A tryptophan on a helix, beside an exposed β-strand, marked the binding site on the target, a gamma-butyrobetaine hydroxylase-like N-terminal domain-containing protein from Chloroflexota.

Target sequence: MSMTNKVRPTHVTADRERRVVIIQWSDGRECSYSFAGLRAVCPCVLCQGGHALMGRPADRLLLAKSQNDALNLDAATPVGSYAVQFAWNDGHDSGIYTWDYLYEAGL

Starting 63-residue minibinder: SLDEIEAEFIAALDENPNRIIFSLFDGYILYAEAERRDGGYYYYFYYYKDGNIVESKEIRRAQ

Co-folded model of the target and the binder:
Amino acid sequence: MSMTNKVRPTHVTADRERRVVIIQWSDGRECSYSFAGLRAVCPCVLCQGGHALMGRPADRLLLAKSQNDALNLDAATPVGSYAVQFAWNDGHDSGIYTWDYLYEAGL
Amino acid sequence: SLDEIEAEFIAALDENPNRIIFSLFDGYILYAEAERRDGGYYYYFYYYKDGNIVESKEIRRAQ
């Protein structure tokens, strides 16, 4: 019942040439997220600085302004129906980005 | 339909094989990516249901 009211992704493209992830949402919104921005706001416990800091919304300024010309994406793996896991070419792959996290970050 | 989404993914990878693409549709996730191999590309499709791959296939594309 509650799951039918959530905004969900309908289409996700990770474009390794442009280095962006583009998500089309069920409410008709389209959001573009740079690889550098996504890496900078990685929600994993290590990147957030500990368990006590987990669950906070993405820092939208950090997402928008981060640049990393060497960063690319090795894999984007669906996690259930609720998230995506990104593996970066710097070896970091512990971030599981929920659709809620990504949707709020793209507002 | 899944057939229409699959055709769209093939066209998108033909245009730019450096994409990883997936869509969430009717309880499925259809996932596709390309690998350059043997002078061409192989497109790999994975069909997820309830977090599990329930079908996969590959299509060889010549350059």

All structures and binding outcomes were computational estimates, and none was measured. The binder's first strand paired with the target through backbone hydrogen bonds from I20, F22 and L24 to target A14, V12 and T10, respectively. Each mutant was made from, and compared with, the best design so far, called the template.

## S23L

Binder S23, in the first strand, hydrogen-bonded to target H11 and the T10 backbone. Following S23L, the binder was predicted to bind more weakly. Leucine packed against both residues, and binder L24 reached target W99, but this apparently did not repay the lost hydrogen bonds.

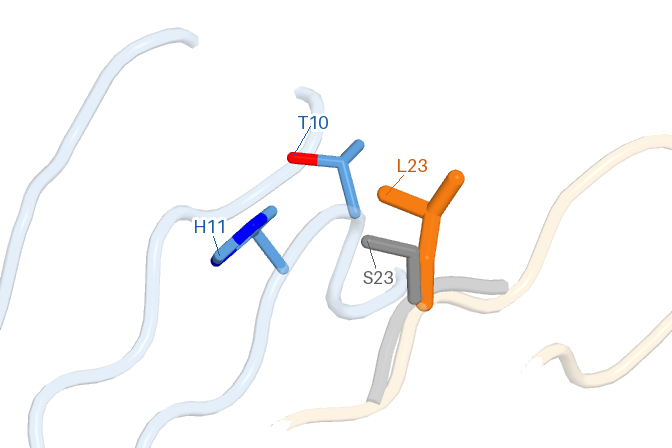
S23L beside target T10 and H11, with the old side chain gray, the new one orange and target residues blue. Each close-up shows one of several predicted models, with close polar atoms joined by dashes; some don't hold up in repeat predictions, and the text doesn't count them.

## S23H

S23H replaced the same hydrogen-bonding serine with a polar ring. It left an about equally good binder in the model. Histidine only grazed target T10 and H11, while binder L24 gained contact with target W99, perhaps offsetting the loss. Serine was retained.

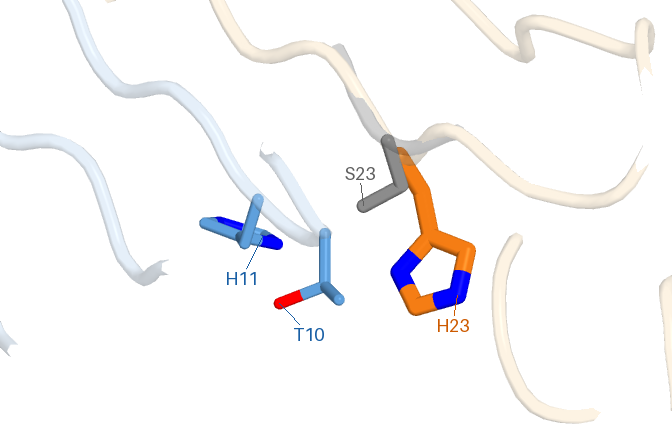
S23H beside target T10 and H11.

## E33F

Binder E33, in the second strand, lay just within reach of target R16. According to the prediction, E33F bound worse than the template. Phenylalanine found no lasting partner, and binder Y48 lost target P78, although binder Y31 gained target A76. Removing a negative charge near the arginine may have been the cost.

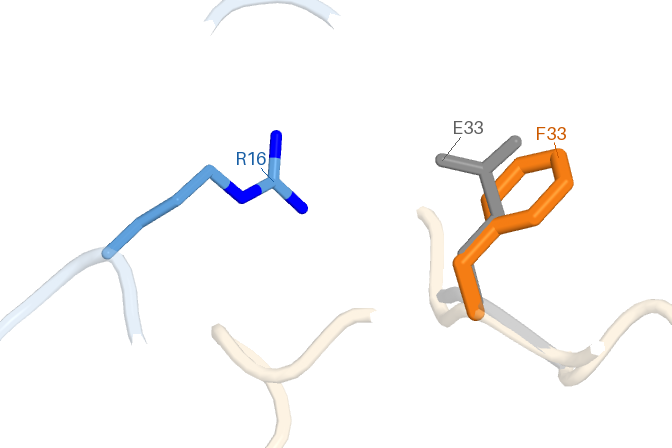
E33F beside target R16.

## I20E

The side chain of binder I20, in the first strand, rested against target R16, A75 and A76. For I20E, the computed binding was far worse. No reliable bound arrangement emerged. A carboxylate was probably too costly to strip of water in this partly nonpolar site, even with an arginine nearby.

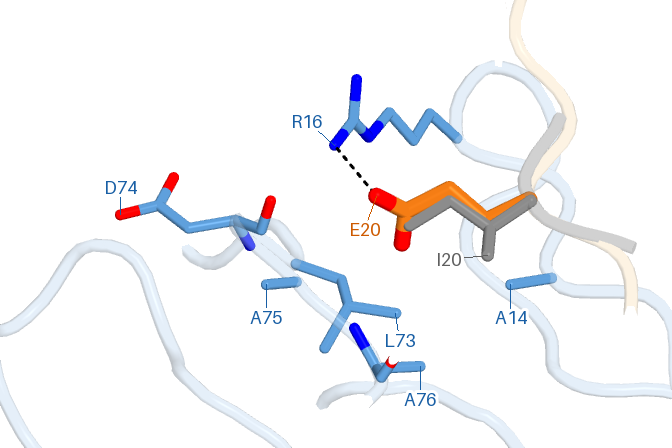
I20E among target A14, R16, A75 and A76.

## F22H

Binder F22, midway along the paired strand, contacted target V12, V84 and W99. F22H was a clear loser for predicted binding, falling far below the template. The binder could not be placed with confidence, suggesting that a polar imidazole suited this hydrophobic patch poorly.

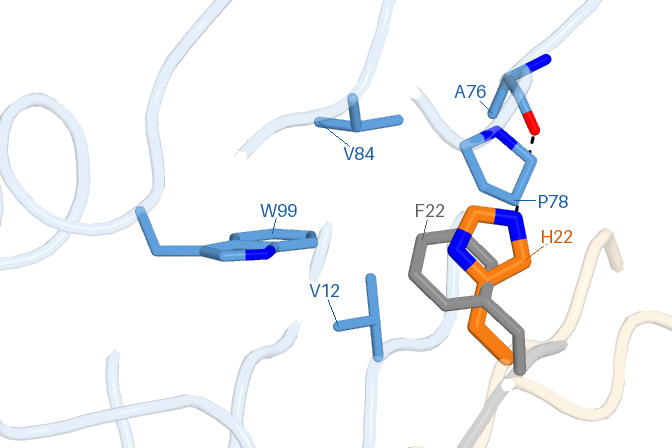
F22H among target V12, V84 and W99.

## D14E

Binder D14, in the helix, had no persistent target contact. D14E read as a loss in predicted affinity. Glutamate also stayed clear of the target, and binder N18 gained packing against target R16. These contacts did not explain the decline.

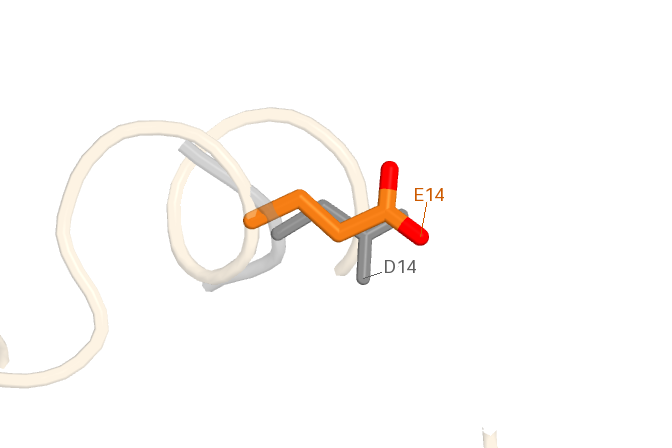
D14E, with no target residue close enough to be drawn.

## I21K/F22Y

This mutant altered binder I21, which lay against target H11, and F22, which covered target V12, V84 and W99. Following I21K/F22Y, predicted binding was far weaker. The model gave no dependable complex. Either the lysine's charge or the tyrosine's hydroxyl could have disturbed nonpolar packing, but their effects were not separated.

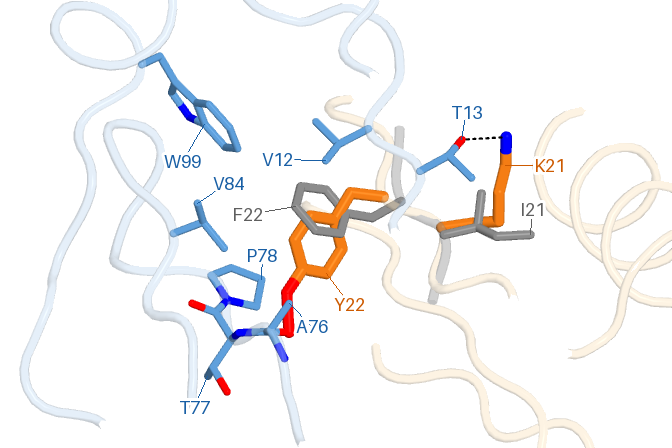
I21K/F22Y near target V12, T13, V84 and W99.

## I21L/F22M

I21L/F22M placed different hydrophobic residues at the same positions, previously against target H11 and the V12, V84 and W99 patch. It left a stronger predicted binder and became the template.

Binder L21 lay against target T13, while M22 kept the backbone bond to target V12 and contacted A76 and V84. Binder L24 gained target W99, and S23 lost its bond to target H11. The pair may have fitted better while remaining nonpolar, though neither substitution could be credited alone.

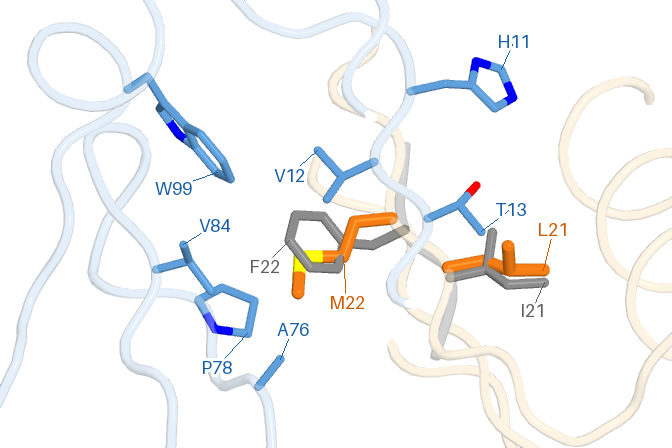
I21L/F22M near target V12, T13, A76 and V84.

## S23A

Binder S23 now hydrogen-bonded only to the target T10 backbone. According to the prediction, S23A bound better than the template, and it was carried forward. Alanine merely brushed target T10 and H11, and binder L24 lost target W99, so the contacts did not explain the gain. Possibly the hydroxyl's remaining bond had not repaid its removal from water.

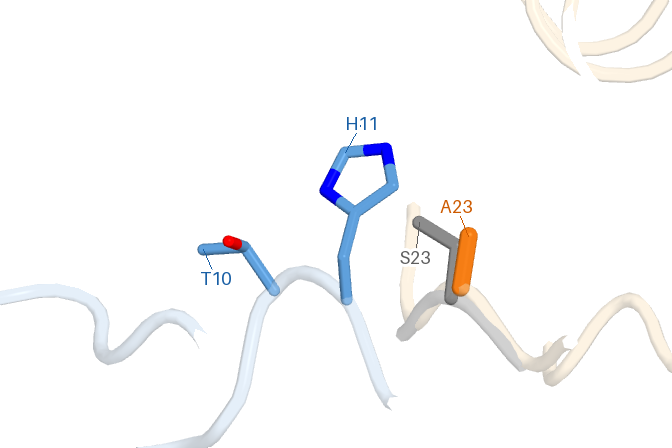
S23A beside target T10 and H11.

## N16H/L21W

Binder loop residue N16 lightly touched target D15 and E17, and L21 rested on target T13. For N16H/L21W, the modelled interface bound far worse. Histidine held no stable contact, while tryptophan stayed on T13. Binder E8 lost a hydrogen bond to target H11, and N18 gained one to target R16. The bulky indole may have fitted poorly, but neither substitution was tested alone.

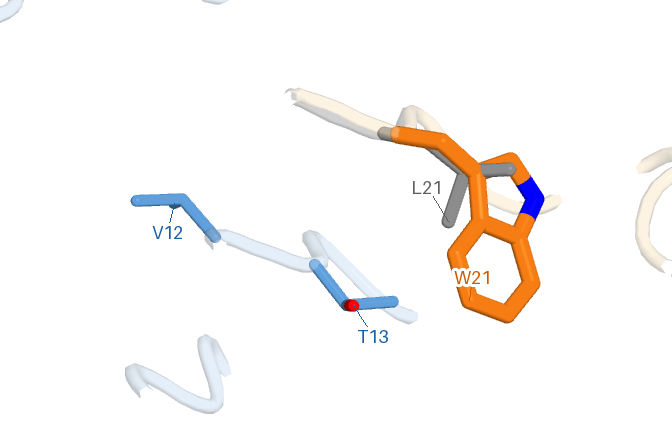
L21W beside target V12 and T13.

## I20Y/Y48M

Binder I20 contacted target R16, A75 and A76, and Y48, in the third strand, contacted target P78. I20Y/Y48M lost by a wide margin in predicted binding. Tyrosine added packing with target A14, L73 and D74 and a hydrogen bond to the D74 backbone, while methionine kept P78. However, the salt bridge from binder E33 to target R16 disappeared. The ring may have crowded the site, although Y48M could also have contributed.

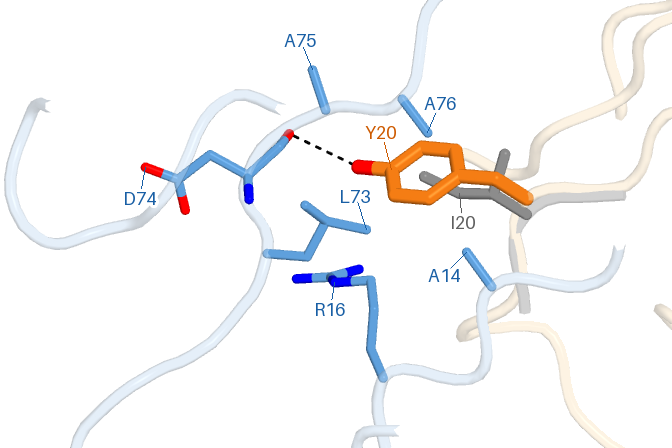
I20Y among target A14, R16, L73 and D74.

## A62P

Binder A62, in the C-terminal tail, made no sustained target contact. A62P suggested no real difference in predicted affinity and was not kept. Proline was likewise away from the interface, which probably explained the tolerance.

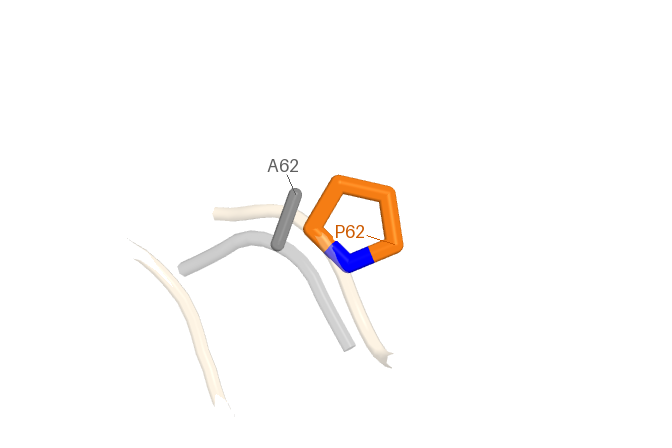
A62P, with no target residue near enough to be drawn.

## A23L

Binder A23 made only glancing contact with target T10 and H11. Following A23L, the binder was expected to bind more weakly. Leucine packed against H11 and binder L24 regained target W99, but binder E8 lost its bond to H11 and M22 lost target V84. Leucine had now been disfavored here twice, perhaps for its branched shape, since the similarly large histidine had been tolerated.

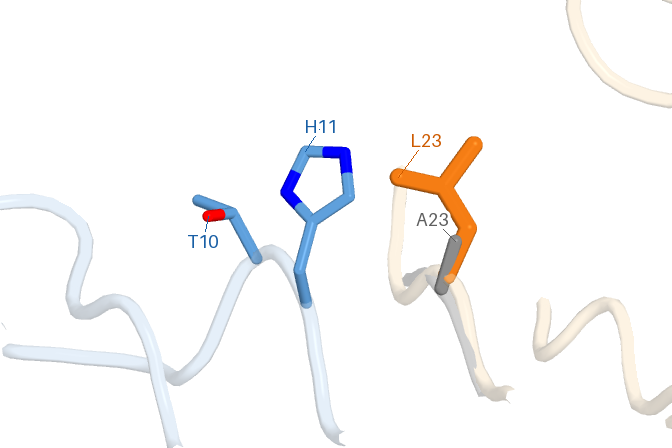
A23L beside target T10 and H11.

## N16D

Binder N16 sat at the fringe of target D15 and E17. N16D left a comparable binder in the prediction and was not adopted. Aspartate brought a like charge near D15, binder E33 lost its salt bridge to target R16, and N18 bonded differently to that arginine. Solvent exposure may have softened these changes.

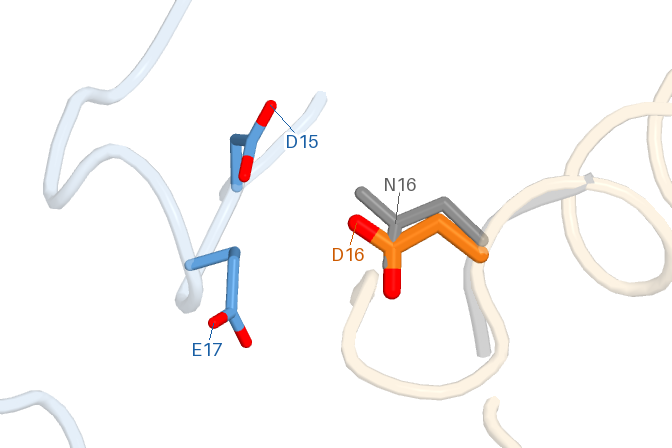
N16D beside target D15 and E17.

## I20H

Binder I20 paired with the target A14 backbone and nestled against R16, A75 and A76. According to the prediction, I20H bound far worse than the template. Histidine kept A14 and R16 but lost A75 and A76. Binder Y31 picked up A76, and the E33 salt bridge broke. Together with the glutamate and tyrosine mutants, this suggested a site suited to a compact aliphatic side chain.

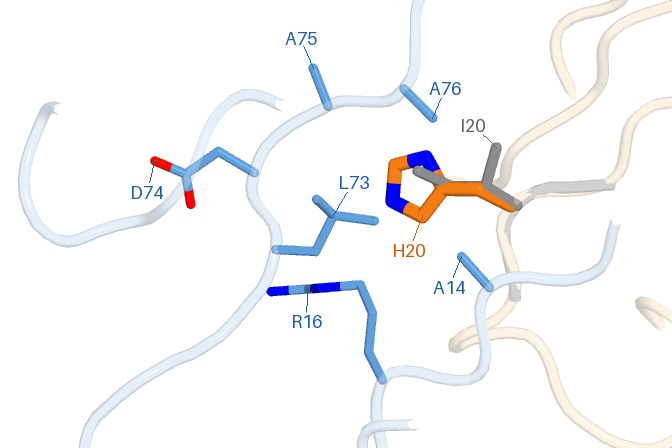
I20H among target A14, R16, A75 and A76.

## L24F

Binder L24, in the first strand, touched target P9 and paired with the T10 backbone. For L24F, the modelled interface bound better, and this mutant became the template. Phenylalanine kept those interactions and added packing with target T10, V12 and W99. Broader hydrophobic coverage probably outweighed losing the bond from binder E8 to target H11 and the contact of M22 with target V84.

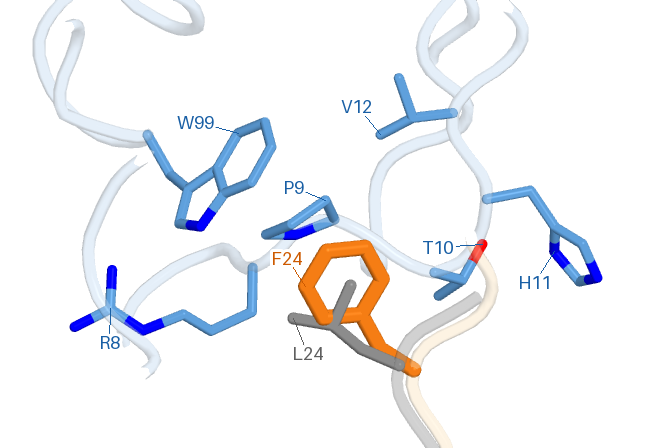
L24F among target P9, T10, V12 and W99.

## R19Q

Binder R19, early in the first strand, lay against target T13 and D15. R19Q amounted to no real change in predicted affinity, and arginine was retained. Glutamine only skimmed target T13 through R16, while a new hydrogen bond from binder N16 to target D15 may have compensated.

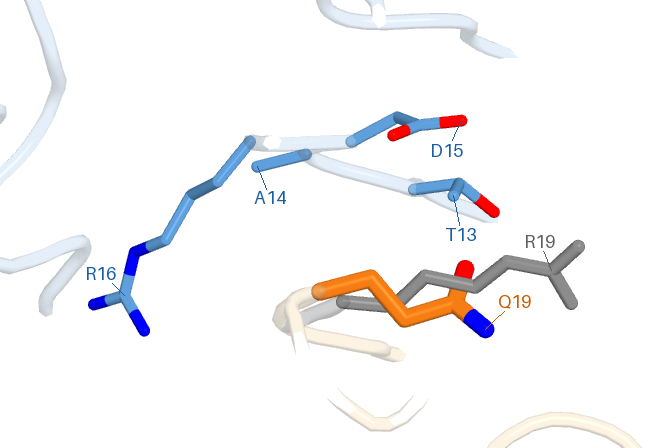
R19Q beside target T13, A14, D15 and R16.

## Final design and site preferences

The best design carried I21L/F22M/S23A/L24F. It had a confidently modelled interface and was predicted to bind far better than the starting binder.

Final sequence: SLDEIEAEFIAALDENPNRILMAFFDGYILYAEAERRDGGYYYYFYYYKDGNIVESKEIRRAQ

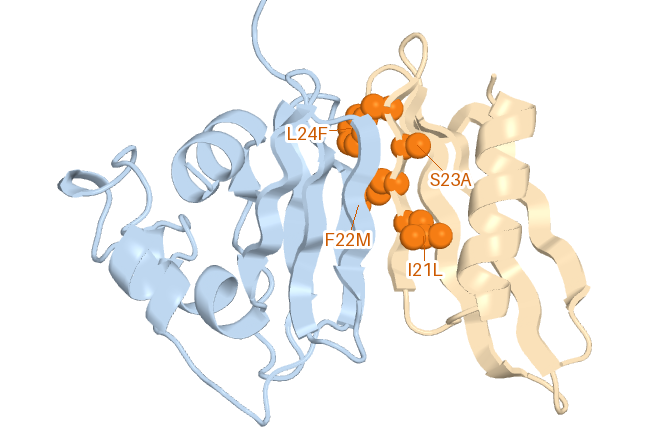
The final complex, with the target pale blue, the binder pale orange and side chains differing from the start as orange spheres.

The predictions favored a binder strand paired with the target backbone at T10, V12 and A14, extended by binder N18 bonding to target R16. Binder I29, Y31 and Y48 supported it by enclosing target P78, and E33 formed a salt bridge with target R16.

Along that strand, the preferred side chains were compact, aliphatic isoleucine at 20, nonpolar leucine and methionine together at 21 and 22, small alanine at 23, and aromatic phenylalanine at 24, reaching target W99. Binder positions 16, 19 and 62 tolerated the single substitutions tried. The predictions argued against charged or ring-bearing residues at 20, histidine at 22, leucine at 23, phenylalanine at 33 and glutamate at 14, as well as the pairs that put lysine or tryptophan at 21.